The target is the mRNA-degrading endonuclease YafQ.

Target sequence: MKVMQTPRFQRAAKKLKRSQKADLDNAIRCLIEEPDIGDVKVGDLAGIRVYKFKMTGQLTLLAYRYDDGELTLTLLMLGSHENFYRDLKR

Starting nanobody, numbered sequentially along its chain: QVQLQESGGGLVQAGGSLRLSCAASGRTSSILQMGWYRQAPGKERELVATIFRSGFSTYADSVRGRFTIARDNAKNTVYLQMNSLNPEDTAVYYCNAFVLDKETREPYDYWGQGTQVTVSS

The two are predicted to dock like this:
């Protein structure tokens, strides 16, 4: 499985504290094992999946694309649920 | 819906051990993460340990190396093995399940009623 990250995802991940990064790493490992776990989006967000998990007890959303033909997981965005979908459309 | 039942709390001497259990029932296939939280008198509830559906786990710094979280998916049960207990570990321990509803895709937290752990010096 090839894992790619966008610059937006990288910037969000860089801001995390050590305990948050540990939970994010575990979430990504779970996602690699079950790439279908995320909710499939439609319309303007077609082709994007959103995975929800707890990061240090806080609800966190991870937007990604999974290409099973290329065995590639692309991490797009990480954030809280309040503005997540609006920001994802940008 | 998910229901959680904790057990295994009690009174123990400092340096001792306890094993907490949390049995989940209901729509357990929707559980993405489980965890243990604790709340001491006059303090806020704090995360102690969490375990992902895949079995990966994370611990609070205060319990790292002393506590172990484990999951038995066949029994839908999560355990917290607590070793080298000290009086600072005295609290009500709560089991939590983080669930994604399969139909609505909305996230929910479910909580057990709590189990008391008391560590005497």
């Amino acid at each position: 499985m090839k894992v790619m990250q966008t610059p937006r995802f990288q910037r969000a991940a860089k801001k995390l504290k050590r305990s948050q990064k540990a939970d994010l790493d575990n979430a990504i490992r779970c996602l690699i094992e079950e790439p279908d776990i995320g909710d499939v989006k439609v319309g303007d967000l077609a082709g994007i999946r959103v995975y929800k998990f707890k990061m240090t007890g806080q609800l966190t959303l991870l937007a990604y694309r999974y290409d099973d033909g290329e065995l590639t997981l692309t991490l797009l965005m990480l954030g809280s649920h309040e503005n997540f979908y609006r920001d994802l459309k940008r | 819906q998910v229901q959680l039942q904790e057990s295994g709390g009690g009174l123990v001497q400092a340096g001792g051990s306890l094993r907490l259990s949390c049995a989940a029932s209901g729509r357990t296939s929707s559980i993405l993460q489980m965890g243990w939280y604790r709340q001491a008198p006059g303090k806020e509830r704090e995360l102690v340990a969490t375990i992902f559906r895949s079995g990966f786990s994370t611990y609070a710094d205060s319990v790292r190396g002393r506590f172990t979280i484990a999951r038995d998916n066949a029994k839908n049960t999560v355990y917290l093995q607590m070793n080298s207990l000290n009086p600072e570990d005295t609290a009500v321990y709560y089991c939590n399940a983080f669930v994604l509803d399969k139909e609505t895709r909305e996230p929910y937290d479910y909580w057990g009623q709590g189990t008391q752990v008391t560590v005497s010096s």

All structures and effects described here come from computation, and none was measured by experiment.

## Step 1: Asp109

The binder's Asp109, in CDR3, forms a salt bridge with the target's Lys54. Is binding gained or reduced with D109Y? Predicted binding is sharply reduced. The variant cannot be placed reliably on the target, probably because a neutral tyrosine cannot replace the charge pairing.

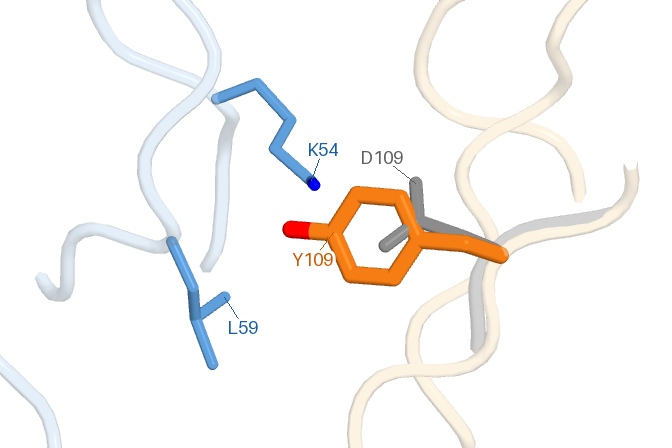
D109Y laid onto the earlier pose near target Lys54 and Leu59, with the old side chain gray, the new one orange and target residues blue. These views use one predicted model apiece and draw its polar contacts as dashes; a bond that most other predictions lack is treated as absent in the text.

## Step 2: Thr58 and Arg105

In CDR2, Thr58 hydrogen-bonds to the target's Asp23 and Asn26. In CDR3, Arg105 forms a salt bridge with target Asp39 and a backbone hydrogen bond to target Lys52. How does T58K+R105N alter the way the binder recognises the target? Predicted recognition worsens greatly, and no dependable binding arrangement emerges. Lysine may be too long for its site and asparagine lacks arginine's charge, but either mutation could be responsible.

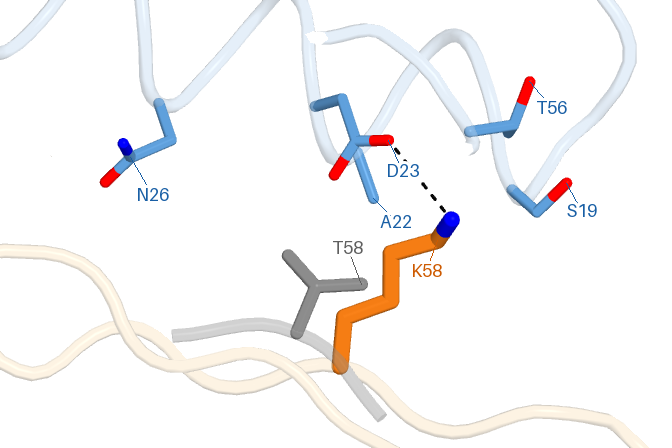
T58K beside target Ala22, Asp23 and Asn26.

## Step 3: Pro107

Pro107 in CDR3 rests against the target's Leu59. Which binds more strongly, P107D or the running best? Neither; they look equivalent in the prediction. Asp107 forms a salt bridge with target Lys52 but leaves Leu59. Elsewhere, the binder's Phe52 reaches target Asp23, and Thr58 loses its bond to target Asn26. Gains and losses may cancel.

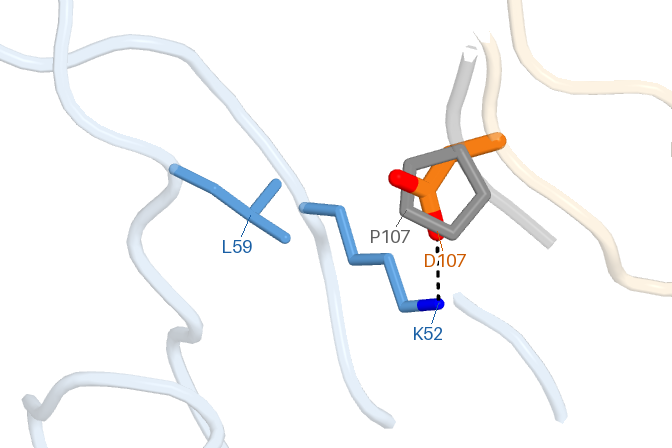
P107D with target Lys52 and Leu59.

## Step 4: Phe98

Phe98 in CDR3 lies against the target's Lys52, Phe53, Lys54 and Leu59. How does F98E change affinity? It is predicted to lower it steeply, leaving the pose uncertain. Although the lysines might seem to invite an acid, this patch of strand probably needs a broad nonpolar ring against its hydrocarbon surfaces.

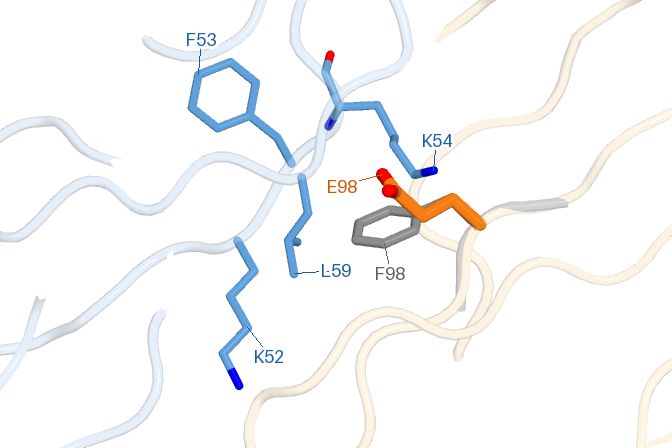
F98E laid onto the earlier pose, with target Lys52, Phe53, Lys54 and Leu59.

## Step 5: Arg105 and Pro107

Arg105 engages the target's Asp39 and Lys52, while Pro107 touches its Leu59. How does R105I+P107T look for binding? Unremarkable, with predicted binding about the same. Ile105 still touches Asp39, without the salt bridge or the backbone bond, and Thr107 settles against Lys52. The binder also loses Phe98's contact with Lys52 and Thr58's bond to target Asn26. The contacts do not explain why these losses cost so little.

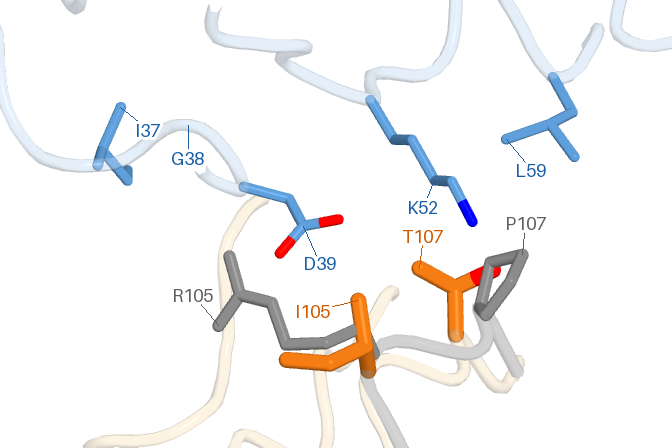
R105I+P107T with target Asp39, Lys52 and Leu59.

## Step 6: Phe56

Phe56 in CDR2 leans on Asn26 and Arg29 of a target helix. Is binding gained or reduced with F56S? Neither; it is computed to be essentially unchanged. Ser56 keeps only the Asn26 contact, while the binder's Phe52 gains target Asp23 and Thr58 loses its bond to Asn26. In this design the ring seems dispensable.

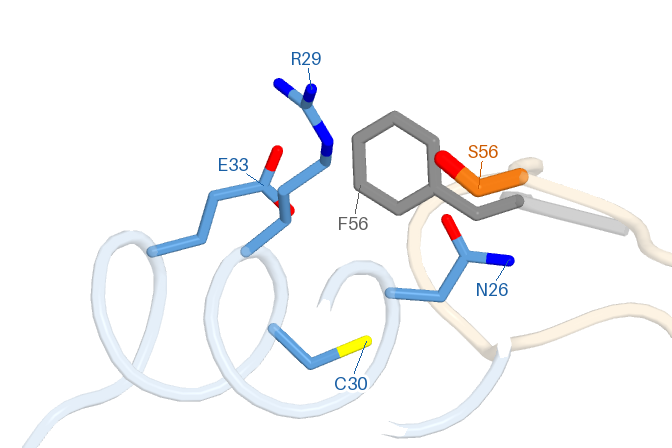
F56S with target Asn26, Arg29, Cys30 and Glu33.

## Step 7: Arg105

Arg105 pairs with the target's Asp39 and bonds through its backbone to target Lys52. How does R105I alone alter recognition? Modelled recognition becomes much worse, with no trustworthy pose. Losing the salt bridge is a plausible cause. The same mutation was tolerated alongside P107T, which suggests that Thr107 can compensate.

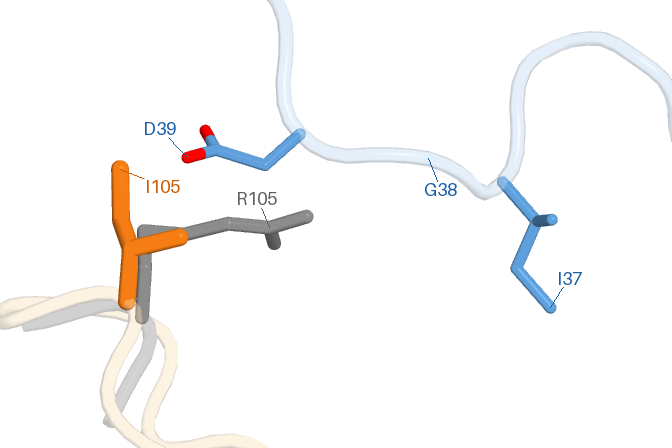
R105I beside target Ile37, Gly38 and Asp39.

## Step 8: Asp109

Asp109 supplies the negative partner for the target's Lys54. Which binds more strongly, D109I or the running best? The running best, by a wide predicted margin. The variant finds no convincing position on the target. Aromatic and branched replacements have now both done badly, pointing to the lost charge as the likely cause.

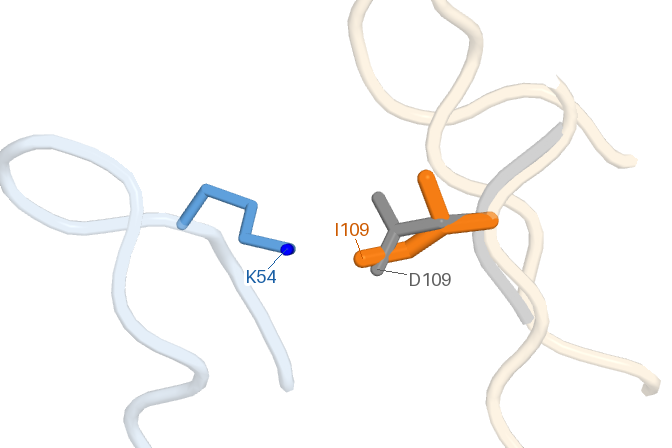
D109I laid onto the earlier pose beside target Lys54.

## Step 9: Phe52

The binder's Phe52, in CDR2, sits among the target's helical Asn26, Ala27 and Cys30 and its strand residue Phe53. How does F52R change affinity? The prediction is a large drop, with no reliable pose. A flexible, charged arginine is probably a poor fit where a flat ring meets largely nonpolar neighbours.

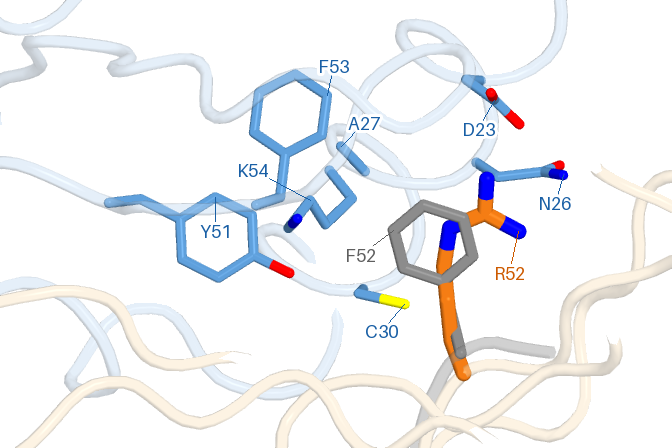
F52R laid onto the earlier pose, with target Asn26, Ala27, Cys30 and Phe53.

## Step 10: Arg105

Arg105 both lies against the target's Asp39 and pairs with its charge. How does R105V look for binding? Poor; predicted binding deteriorates and the pose becomes doubtful. Like isoleucine, valine cannot form the salt bridge, which seems to matter while position 107 remains proline.

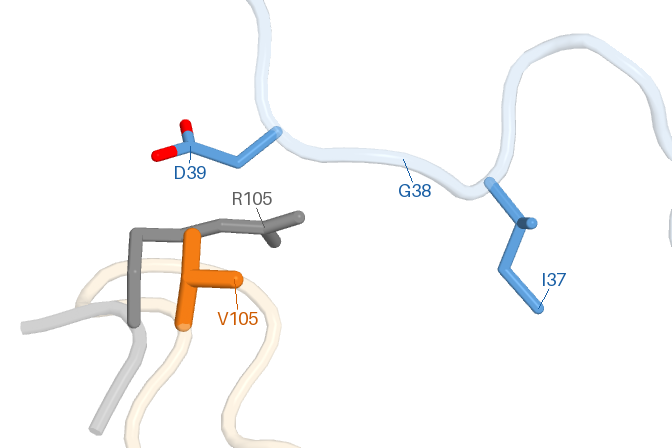
R105V beside target Ile37, Gly38 and Asp39.

## Step 11: Gln33

Gln33 in CDR1 touches the target's Lys54 and hydrogen-bonds to its backbone. Is binding gained or reduced with Q33E? Reduced, according to the prediction, and the variant's placement is unclear. Glutamate has nearly the same shape but lacks the amide that can donate a hydrogen bond, which may matter more than a negative charge near the lysine.

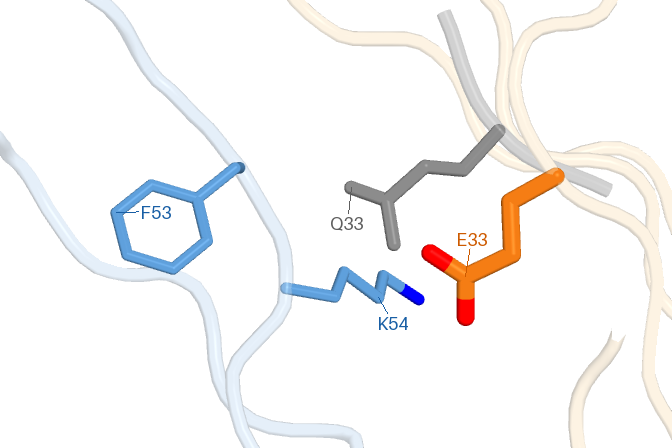
Q33E with target Phe53 and Lys54.

## Step 12: Ser54

The binder's Ser54, in CDR2, presses against the target's Cys30. How does S54G alter recognition? Predicted recognition improves greatly, and this variant becomes the running best. Gly54 only grazes target Cys30 and Glu33, but the binder's Phe56 now reaches Cys30. Removing the side chain may let the loop turn more easily and sit closer to the helix.

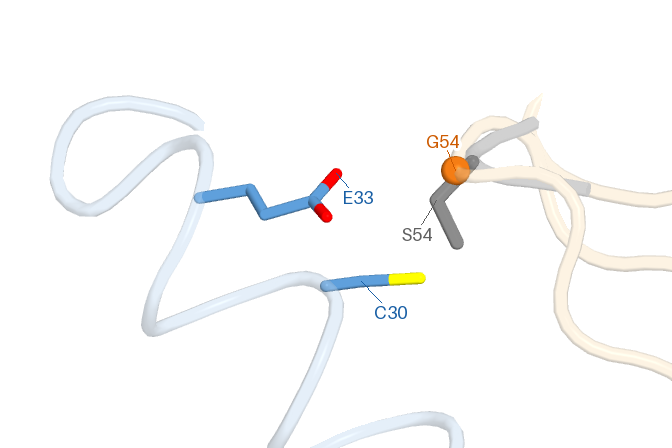
S54G with target Cys30 and Glu33.

## Step 13: Phe52 and Thr58

In the running best, Phe52 contacts the target's Asp23, Asn26, Ala27, Cys30 and Phe53, while Thr58 touches target Ala22 and hydrogen-bonds to Asp23. Which binds more strongly, F52L+T58Y or the running best? The running best is predicted to be far stronger, and the variant has no dependable pose. Leucine may underfill one site, or tyrosine may crowd the other; this pair cannot separate the two.

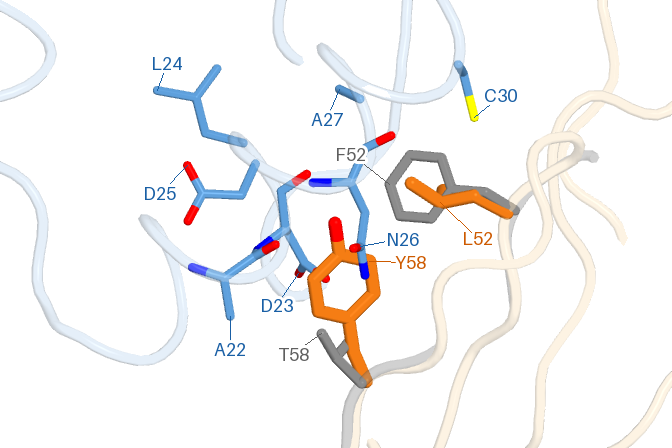
F52L+T58Y laid onto the earlier pose, with target Ala22, Asp23, Asn26, Ala27 and Cys30.

## Step 14: Phe56

Phe56 now spans the target's Asn26, Arg29, Cys30 and Glu33. How does F56L change affinity? It is expected to lower it. Leu56 keeps Asn26 and Arg29 but misses the other two. Serine was tolerated here before S54G, so the ring may have become valuable only once glycine let it cover more of the helix.

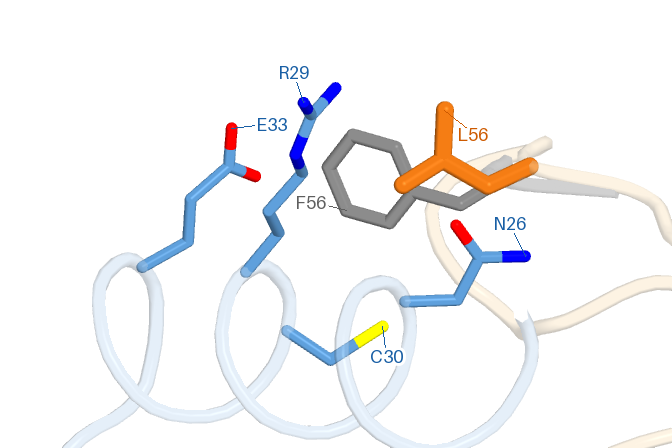
F56L with target Asn26, Arg29, Cys30 and Glu33.

## Step 15: Glu106 and Pro107

In CDR3, Glu106 makes no lasting contact with the target, while Pro107 touches target Lys52 and Leu59. How does E106D+P107T look for binding? Very promising: predicted binding improves greatly, and both mutations join the running best. Asp106 also lacks a lasting contact, and Thr107 touches only Lys52. These contacts do not explain the gain. A better loop shape is possible, but neither mutation can be credited alone.

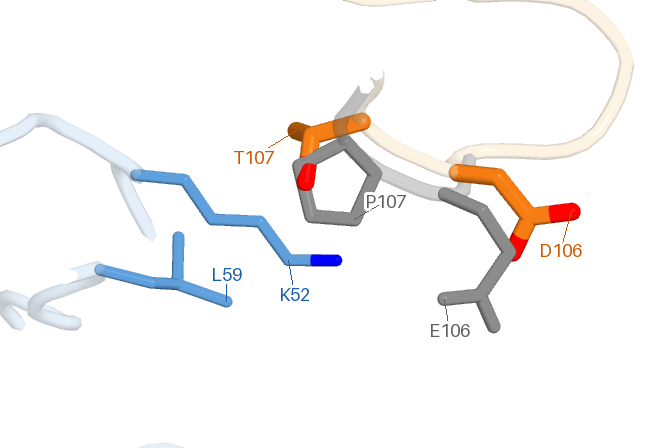
E106D+P107T with target Lys52 and Leu59.

## Step 16: Leu32

Leu32 in CDR1 only brushes the target's Ile37 and Lys52. Is binding gained or reduced with L32M? Neither; predicted binding stays about level, and leucine is retained. Met32 makes fuller contact with Ile37, but this apparently peripheral contact adds little.

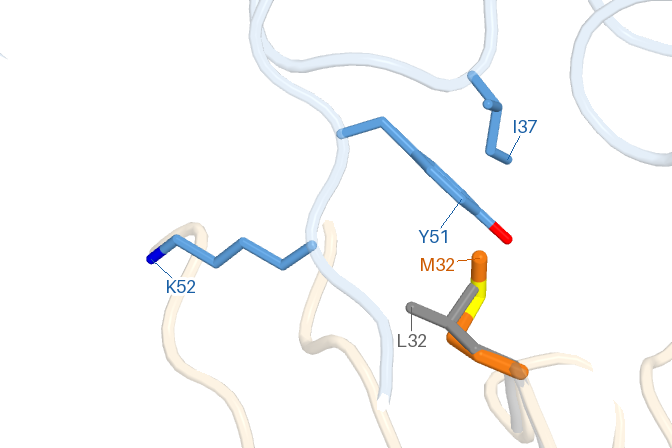
L32M with target Ile37, Tyr51 and Lys52.

## Step 17: Thr58

Thr58 rests on the target's Asp23 and hydrogen-bonds to both it and target Asn26. How does T58S alter recognition? Recognition is predicted to improve, making this the running best. Ser58 retains only the hydrogen bond to Asp23, so added contacts are not the explanation. Dropping the methyl group may ease the fit against the helix while preserving the useful hydroxyl.

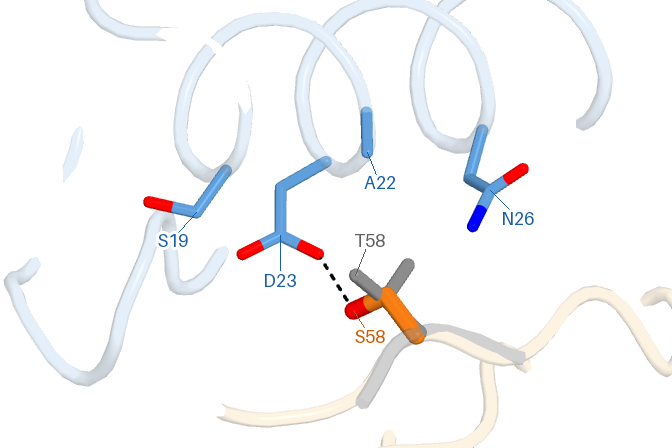
T58S with target Ala22, Asp23 and Asn26.

## Step 18: Phe52

Phe52 bridges the target's helix, at Asp23, Asn26, Ala27 and Cys30, and its strand, at Phe53. Which binds more strongly, F52L or the running best? The running best is computed to be much stronger. Leu52 reaches only Asn26, and a regained backbone bond from the binder's Arg105 to target Lys52 does not compensate. Being nonpolar seems insufficient without the ring's size and shape. This mutation alone could account for the loss in step 13.

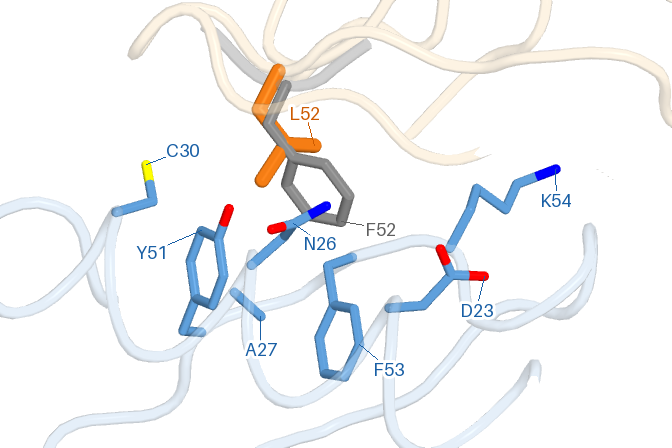
F52L with target Asp23, Asn26, Ala27, Cys30 and Phe53.

## Step 19: Ser57

Ser57 in CDR2 hydrogen-bonds through its backbone to the target's Asn26. How does S57T change affinity? It is predicted to leave it about unchanged, so serine stays. Thr57 makes the same bond, as expected for an interaction that does not use the side chain.

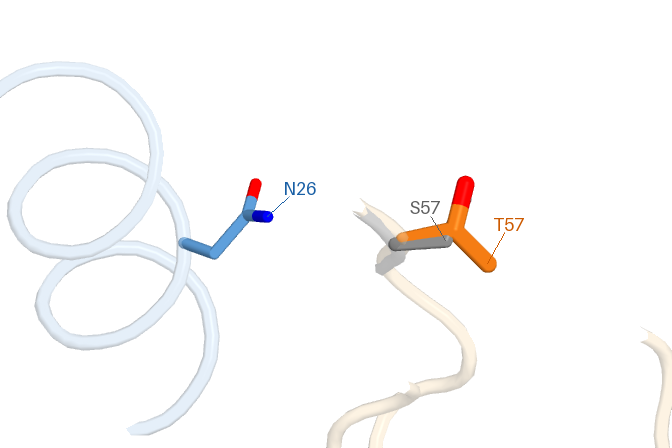
S57T beside target Asn26.

## The resulting design

The overall best is the design from step 17, carrying S54G+T58S+E106D+P107T. It has a confidently modelled interface and is predicted to bind far better than the starting nanobody.

Its sequence: QVQLQESGGGLVQAGGSLRLSCAASGRTSSILQMGWYRQAPGKERELVATIFRGGFSSYADSVRGRFTIARDNAKNTVYLQMNSLNPEDTAVYYCNAFVLDKETRDTYDYWGQGTQVTVSS

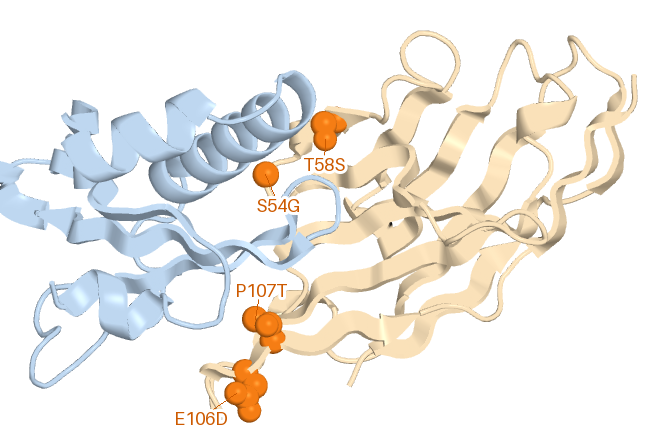
The whole final complex, with the target pale blue, the binder pale orange and side chains that differ from the start as orange spheres.

## What the target wants

The predictions favor two aromatic anchors on the binder: Phe52 between the target's helix and its Phe53, and Phe98 on the strand surface formed by target Lys52, Phe53, Lys54 and Leu59. Around them, they favor an acid at binder position 109 for target Lys54, a glutamine at 33 for that lysine's backbone, and arginine at 105 for target Asp39. The binder's Arg53 also pairs with target Glu34, though it was never varied.

Along the helix, the preferred CDR2 combines glycine at 54, a phenylalanine at 56 and a small hydroxyl at 58 for target Asp23. In CDR3, Asp106 and Thr107 are favored as a pair. Binder positions 32 and 57 tolerate the conservative changes tried.

The predictions argue against putting charge in place of either anchor, shrinking Phe52 or Phe56 to leucine, making position 33 acidic, or removing the charge at 109. Replacing Arg105 was tolerated only alongside Thr107, and large residues at 58 remain suspect, having been tried only in pairs. Extra contacts do not by themselves improve predicted binding, and in CDR2 a smaller side chain can be the better choice.